# Stepwise replacements in a nanobody against a UPF0250 protein

The target was UPF0250 protein GCM10007876_29280 from Oceanospirillaceae.

Target sequence: MQNQEPPKIEFPCPGYPIKVLGENAHDFQDFVIETLRGLMPEDDIDLLGMRSAPSRNGRFLSITVKIVAQSEGHLSTIHETFMSSSRVRMVL

Starting nanobody, numbered sequentially along the chain: QVQLVETGGGLVQPGGSLRLSCTASGFISNINFMTWYRQAPGKQRELVAVIMVENDKANYTDSVRGRFTISRDNTKNMVYLQMNSLKPEDTAVYYCNVGSNRSWGQGTQVTVSS

Predicted complex (target, then binder):
């Protein structure tokens, strides 16, 4: 596959996947949920489809959730909010 | 049971500045961030800015980036929004919030009119 910039996303974008990786603490999933609740209406978060997966050695936890993204600025705000936390290693 | 009080709104000419203040009181469990939203007539409430309590890092919606600055008092549950180079499209009721709290204050009206 060619190395190209991603295609532009049309907004609002339902079903937009967010993956948040951080240290595997018992409350990390709750932290992700509460952060998203502060940045969008709860109906825009697919809580029933949310998945968590520990890393192979169990040190990290990956939370995957689909949201309704409203704009590039909205996505940037979500990404930066998570990345500003010391609990978060990566947002995809 | 969080009480939010927004102040500092007013009528201002395009290009002008306003500084909004927000006091949050009541029982507030772990607050990870504080936010400003706005709601223009006939529109949904939209996120404007966020500030992380841990490190004061801030982010903004595209339409206000470079013009607005969110800040807070780290010893009090207070958050501010400095609004510069105001435009008519910034006219809205502005609301603050804290973390995932689901209740709202009365907001403060900002009107930018030539």
């Amino acid at each position: 596959m060619q190395n190209q910039e991603p295609p532009k996303i049309e907004f609002p974008c339902p079903g937009y996947p967010i993956k948040v990786l951080g240290e595997n603490a018992h409350d990390f999933q709750d932290f992700v949920i509460e952060t998203l609740r502060g940045l969008m209406p709860e109906d825009d978060i697919d809580l029933l489809g949310m998945r968590s997966a520990p890393s192979r050695n169990g040190r990290f936890l990956s939370i995957t959730v689909k949201i309704v993204a409203q704009s590039e600025g909205h996505l940037s705000t979500i990404h930066e909010t998570f990345m500003s936390s010391s609990r978060v290693r990566m947002v995809l | 049971q969080v009480q939010l009080v927004e102040t500092g709104g007013g009528l201002v000419q395009p290009g002008g500045s306003l500084r909004l203040s927000c006091t949050a009181s009541g029982f507030i469990s772990n607050i990870n961030f504080m936010t400003w939203y706005r709601q223009a007539p006939g529109k949904q409430r939209e996120l404007v800015a966020v500030i992380m309590v841990e490190n004061d890092k801030a982010n903004y919606t595209d339409s206000v980036r470079g013009r607005f600055t969110i800040s807070r008092d780290n010893t009090k549950n207070m958050v501010y929004l400095q609004m510069n180079s105001l435009k008519p499209e910034d006219t809205a009721v502005y609301y603050c919030n804290v973390g995932s709290n689901r209740s709202w204050g009365q907001g403060t009206q900002v009107t930018v009119s030539s």

All structures and binding effects here were predicted by computation, and none was measured in an experiment.

## Step 1: N59D

Asn59, in the nanobody's CDR2, hydrogen-bonded to the backbone of target Ser76 and lay against Thr77 and Glu80. Replacing it with aspartate was predicted to weaken binding. No reliable pose emerged, possibly because an acid beside target Glu80 was unfavorable.

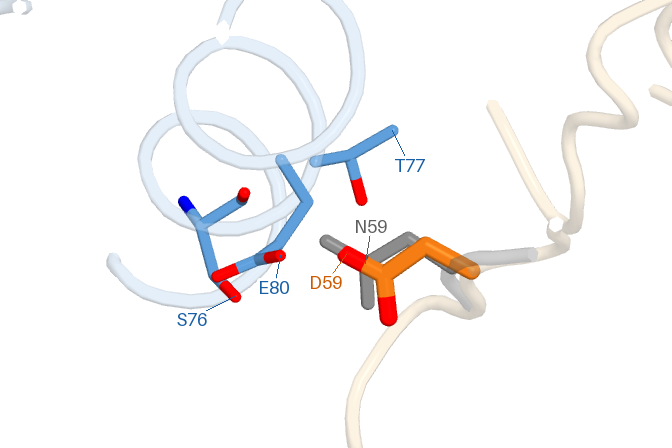
N59D near target Ser76, Thr77 and Glu80, with the old side chain gray, the new one orange and target residues blue. Only one of the repeated predictions is pictured each time, with dashes for its possible hydrogen bonds; the text counts only contacts that most of the models share.

## Step 2: R102L

Arg102 in CDR3 sat close to the like charge of target Arg37. Leucine in its place underperformed the parent in silico. The complex could not be modelled confidently, so removing the apparent repulsion was evidently not enough.

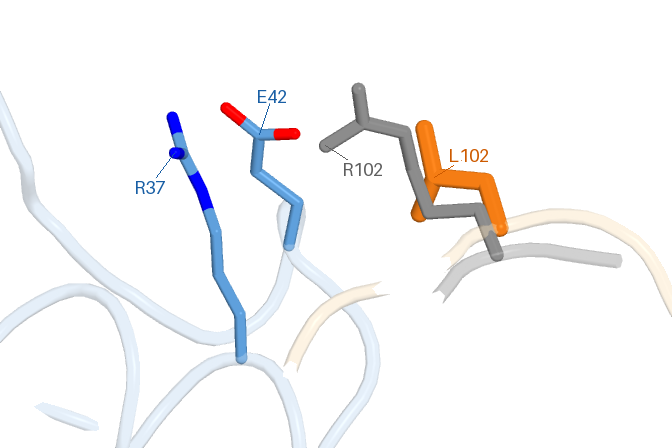
R102L with target Arg37 and Glu42.

## Step 3: E54D, N55F, G99D

In CDR2, Glu54 grazed target Ser84, Ser85 and Ser86, while Asn55 brushed Ser84. Gly99 in CDR3 only just reached target Gly38. Together, the replacements were expected to hurt. The pose became uncertain, and no single change could be blamed.

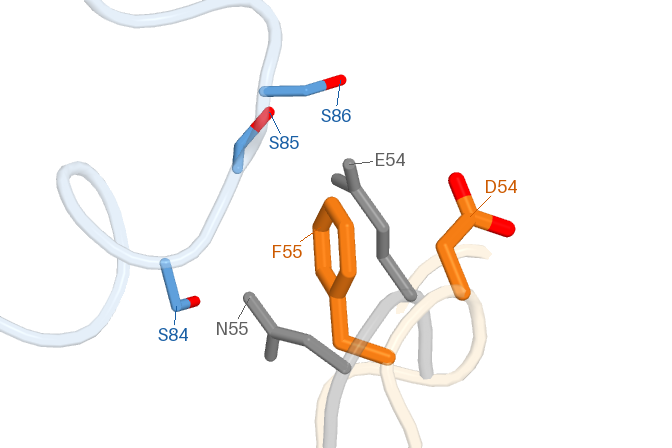
N55F and E54D beside target Ser84, Ser85 and Ser86.

## Step 4: N59E

Glutamate replaced Asn59, the neighbor of target Ser76, Thr77 and Glu80. Predicted binding weakened. As with aspartate, there was no dependable pose, so a longer reach did not rescue an acid here.

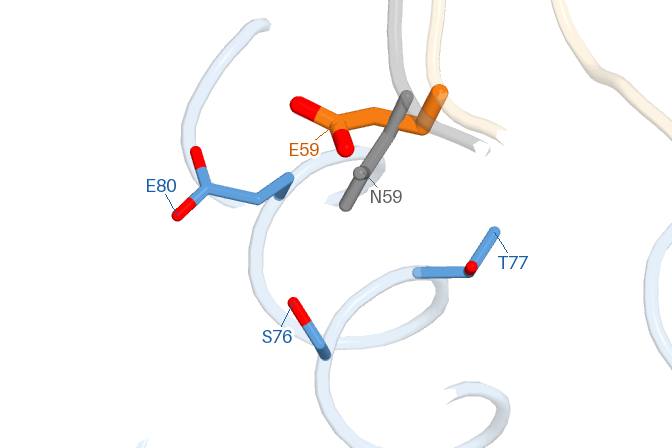
N59E with target Ser76, Thr77 and Glu80.

## Step 5: N59Q

Glutamine kept the amide with which Asn59 bonded to the target's Ser76 backbone, but added a carbon. It too underperformed in silico and lacked a convincing pose. Charge alone therefore could not explain the losses here, and these polar substitutes may all have fitted the helix surface poorly.

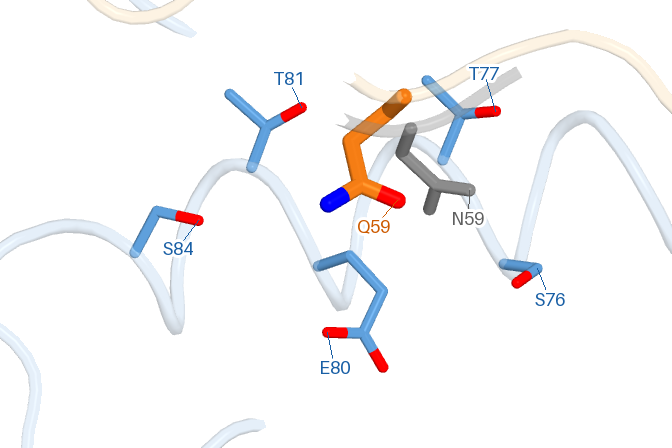
N59Q among target Ser76, Thr77, Glu80, Thr81 and Ser84.

## Step 6: F33L

Phe33 in CDR1 rested on the target's helical residues Thr35, Gly38 and Thr81. Leucine was predicted to strengthen binding greatly, and this variant became the parent.

Leu33 kept those contacts and added target Leu39. Elsewhere, the nanobody's Val50 moved from target Thr77 to Leu39, while its Asn32 and Glu54 gained hydrogen bonds to target Thr35 and Ser85, respectively. Met52 lost its packing on target Ser84, and Asn59 its packing on Thr77. A smaller hydrophobic side chain probably let the nanobody settle better against the helices.

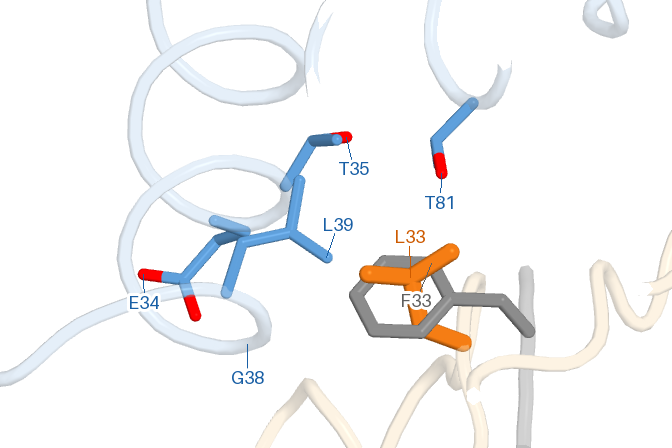
F33L with target Glu34, Thr35, Gly38, Leu39 and Thr81.

## Step 7: V50Y, N59G, S100H

Val50 in CDR2 touched target Leu39, and Asn59 now lay against target Glu80 and hydrogen-bonded to Thr81. Ser100 in CDR3 skimmed target Glu34. The combination was expected to hurt badly. No trustworthy pose was found. Crowding by tyrosine or loss of the Asn59 side chain could have contributed, but the effects were not separated.

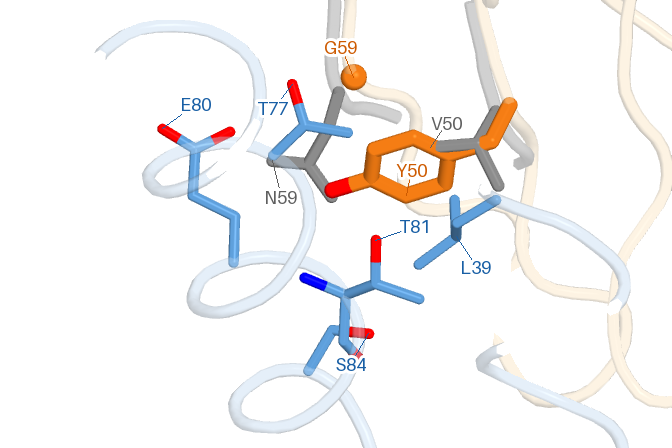
V50Y and N59G with target Leu39, Thr77, Glu80 and Thr81.

## Step 8: N59G, G99T, S100L

Asn59 again gave up the side chain that met target Glu80 and Thr81. In CDR3, Gly99 had no lasting target contact and Ser100 hardly reached target Glu34. This variant greatly underperformed the parent in silico. Its placement was unresolved, and although it shared N59G with step 7, the CDR3 changes could equally have been responsible.

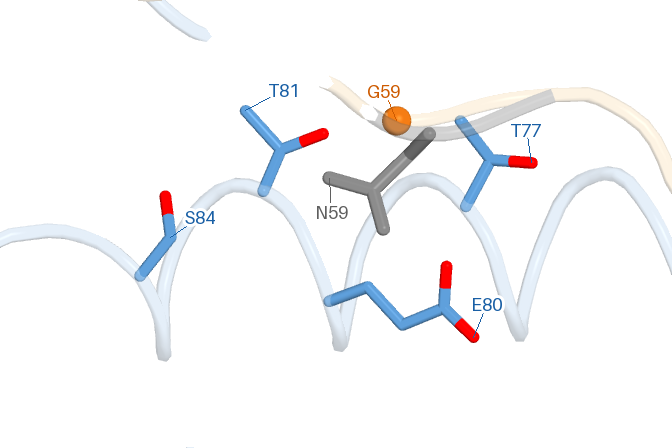
N59G beside target Thr77, Glu80, Thr81 and Ser84.

## Step 9: R102S

Serine replaced Arg102, which still lay near target Arg37. Predicted binding was essentially unchanged, and the parent was retained. Ser102 made no stable contact, while the nanobody lost Leu33's packing on target Thr81 and Tyr60's backbone hydrogen bond to target Thr77. Neither replacement at position 102 suggested that the neighboring positive charges cost much.

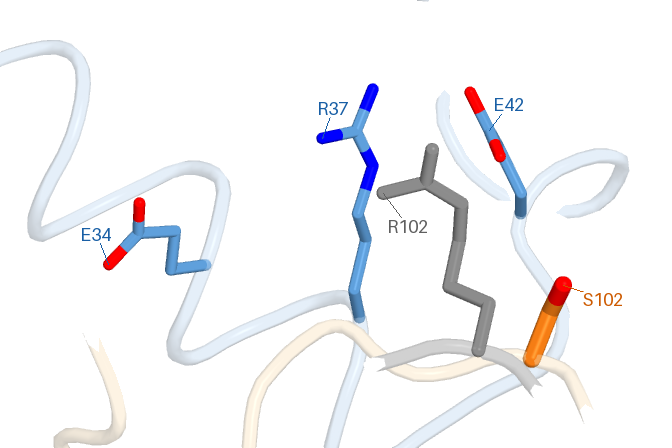
R102S with target Glu34, Arg37 and Glu42.

## Step 10: L33Y

Tyrosine replaced Leu33, which nestled against target Thr35, Gly38, Leu39 and Thr81. The change was predicted to weaken binding sharply. No confident pose remained. Taken with the earlier phenylalanine, this suggested that an aromatic ring was too bulky for the site.

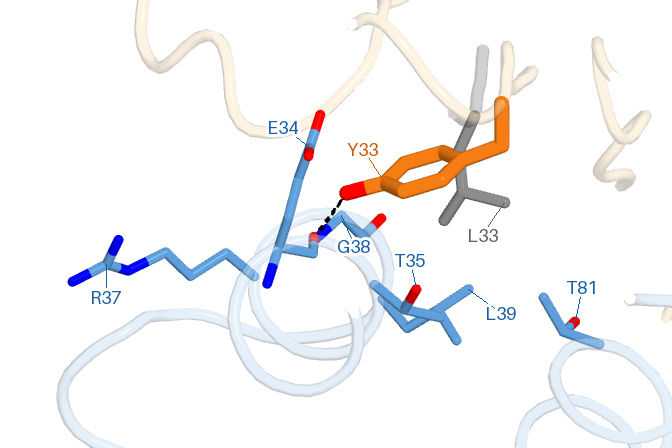
L33Y with target Thr35, Gly38, Leu39 and Thr81.

## Step 11: L33F, E54D, A58P

Leu33, on target Thr35, Gly38, Leu39 and Thr81, reverted to phenylalanine. Glu54 had been hydrogen-bonding to target Ser85 and Ser86, whereas Ala58 in CDR2 had no regular partner. The set was expected to hurt severely, and it yielded no reliable complex. Undoing step 6 was a plausible cause, though the shorter acid or the rigid proline may also have mattered.

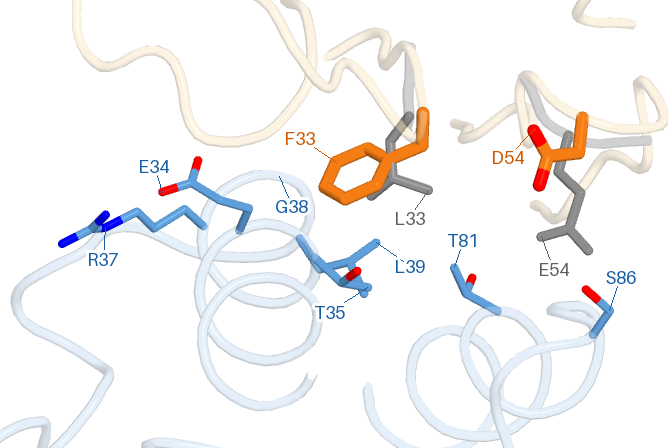
L33F and E54D, laid onto the parent's pose, with target Thr35, Gly38, Leu39, Thr81 and Ser86.

## Step 12: N32R, L33Y, S100T

Asn32 in CDR1 touched target Phe31 and hydrogen-bonded to Thr35. Leu33 occupied the adjoining site around target Gly38 and Leu39, and Ser100 grazed target Glu34. In silico, the variant underperformed by a wide margin and had no settled pose. L33Y had done similar damage alone, so little could be learned about the other replacements.

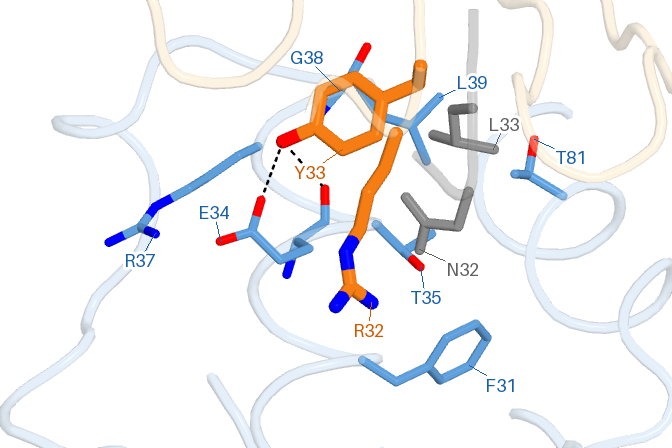
L33Y and N32R with target Phe31, Thr35, Gly38, Leu39 and Thr81.

## Step 13: N32Y

Tyrosine replaced Asn32, which met target Phe31 and Thr35. This was expected to help, and it was carried forward into the new parent.

Tyr32 gave up the hydrogen bond to target Thr35 and packed against Phe31 and Glu34. The nanobody's Asn101 gained packing on target Gly38, while Leu33 lost touch with target Thr81. A broad ring against the target's phenylalanine probably offered more than the small amide had.

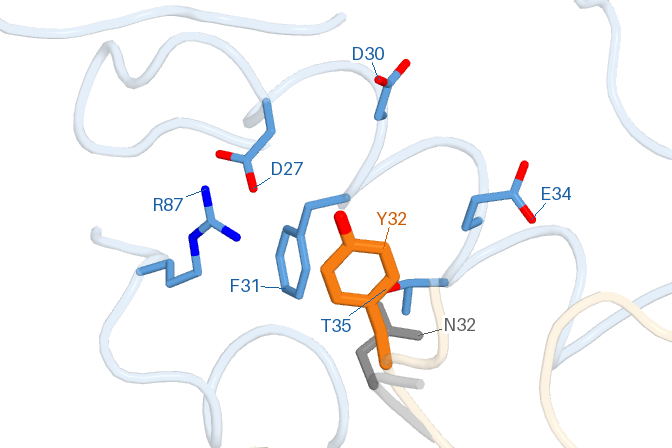
N32Y with target Asp27, Phe31, Glu34 and Thr35.

## Step 14: S100F

Ser100 now lay against target Arg37. With phenylalanine there, the design underperformed the parent in silico.

Phe100 packed on target Glu34 and hydrogen-bonded to it through its own backbone. The nanobody's Tyr37 gained a hydrogen bond to the target's Leu39 backbone, and Arg102 formed a salt bridge with target Glu42. However, Asn101 lost its hydrogen bond to the target's Arg37 backbone and its packing on Gly38. CDR3 may have shifted to a less favorable position.

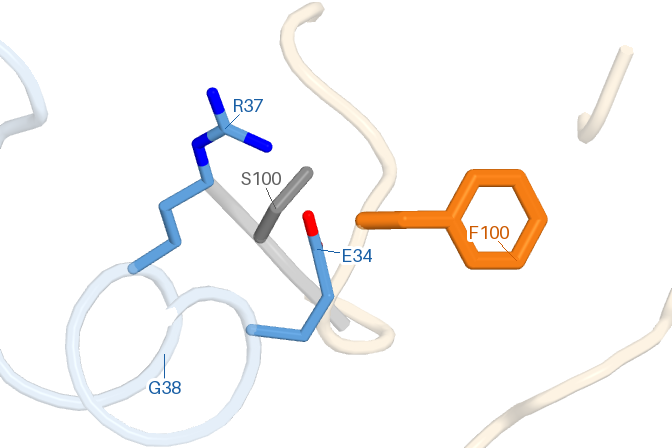
S100F beside target Glu34, Arg37 and Gly38.

## Step 15: V50I

Isoleucine added a carbon to Val50, which rested on target Leu39. Binding was predicted to weaken.

Ile50 reached no new partner. Asn59 traded packing on target Glu80 for a hydrogen bond, Arg102 paired with target Glu42, and Asn101 lost the same contacts as in step 14. The extra bulk may have nudged the nanobody out of place.

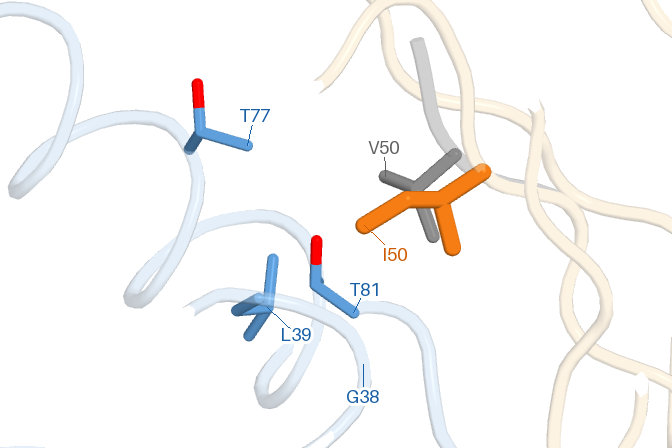
V50I with target Gly38, Leu39, Thr77 and Thr81.

## Step 16: S100A

Alanine removed the hydroxyl from Ser100, next to target Arg37. The replacement was expected to hurt.

Ala100 touched target Glu34 instead. Tyr37 again bonded to the target's Leu39 backbone, and Asn101 again lost its contacts. Since both small and large nonpolar residues fell short, serine's polarity may have suited this charged patch.

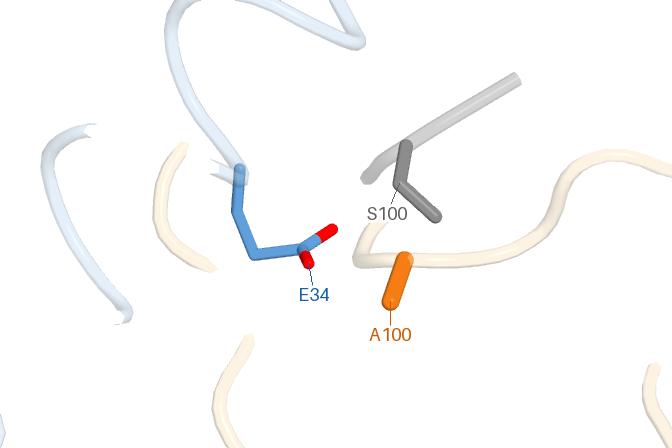
S100A beside target Glu34, with the parent laid onto the new pose.

## Step 17: Y32K

Lysine replaced Tyr32, whose ring lay on target Phe31 and Glu34. Predicted binding became much weaker.

Lys32 still touched both residues but brought a positive charge near target Arg87. Asn101's contacts were lost once more, and the salt bridge between Arg102 and target Glu42 reappeared. Repulsion and loss of the ring were likely causes.

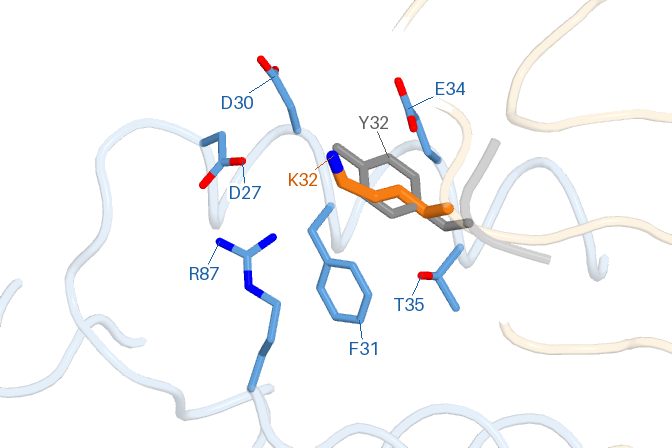
Y32K with target Phe31, Glu34 and Arg87.

## Step 18: V53I, N59I, N101S

Val53 in CDR2 had no persistent target contact, and Asn59 lay against target Glu80. Asn101 in CDR3 hydrogen-bonded to the backbone of target Arg37 and Gly38 and packed on the latter. The combination outperformed the parent in silico and replaced it.

Ile59 spread across target Thr77, Glu80 and Thr81, while neither Ile53 nor Ser101 held a contact. Broader nonpolar packing at position 59 was a plausible explanation, but no variant isolated it. Asn101's contacts proved dispensable here, so their loss may not explain steps 14 to 17.

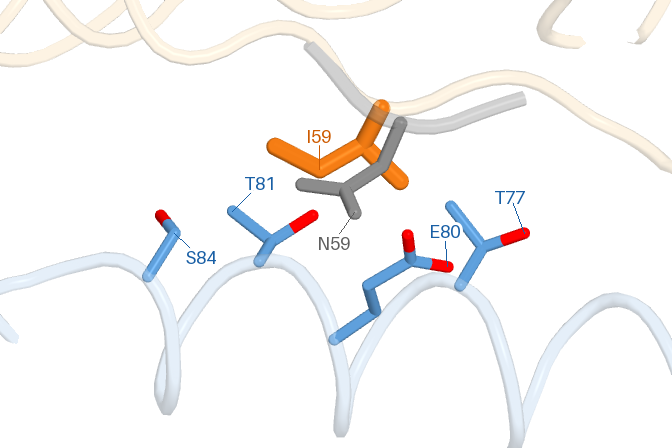
N59I with target Thr77, Glu80, Thr81 and Ser84.

## Step 19: E54N

Glu54 packed on target Ser85 and hydrogen-bonded to Ser85 and Ser86, including the latter's backbone. Asparagine was predicted to weaken binding, so the parent stayed. Asn54 made no sustained contact, probably because the shorter, neutral side chain could not reproduce glutamate's bonds to this loop.

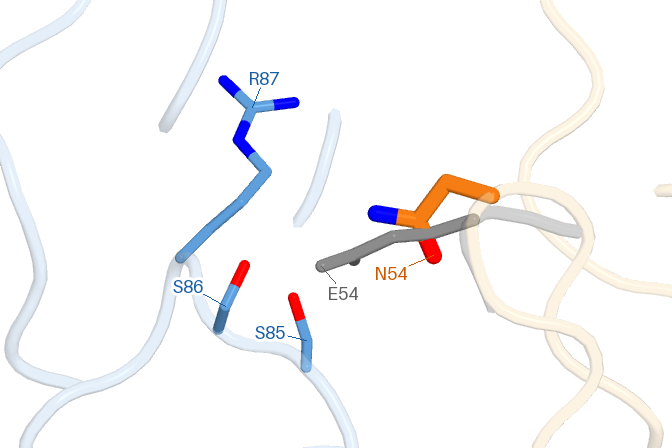
E54N beside target Ser85, Ser86 and Arg87.

## The resulting design

The best design came from step 18 and carried N32Y, F33L, V53I, N59I and N101S. It greatly outperformed the starting nanobody in silico, with a confidently predicted interface.

Final sequence: QVQLVETGGGLVQPGGSLRLSCTASGFISNIYLMTWYRQAPGKQRELVAVIMIENDKAIYTDSVRGRFTISRDNTKNMVYLQMNSLKPEDTAVYYCNVGSSRSWGQGTQVTVSS

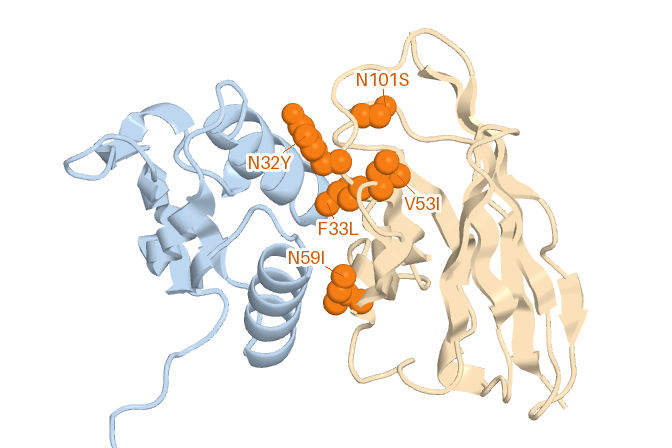
The final complex, with the target pale blue, the nanobody pale orange and side chains differing from the start as orange spheres.

## What the predictions favored

The predictions favored compact hydrophobic side chains against the target's helices: nanobody Leu33 on target Thr35, Gly38 and Leu39, and Val50 on target Leu39. An aromatic ring was preferred at position 32, where tyrosine covered target Asp30, Phe31 and Glu34 and hydrogen-bonded to Asp27. Isoleucine at 59 appeared to suit target Thr77, Glu80 and Thr81, although it was only tested in combination.

Polar contacts completed the modelled interface. Glutamate was favored at 54, facing target Ser85 and Ser86, and serine at 100, hydrogen-bonded to target Glu34. Other supporting contacts were never varied alone: framework Tyr37 bonded to the target's Gly38 backbone, framework Arg65 paired with target Glu80, Met52 packed on target Phe31 and Thr81, and Asn55 and Lys57 met target Ser84.

The predictions disfavored aromatics at nanobody position 33, extra bulk at 50, lysine at 32, asparagine at 54, alanine or phenylalanine at 100, and acids or glutamine at 59. Removing the positive charge at 102 brought no predicted benefit.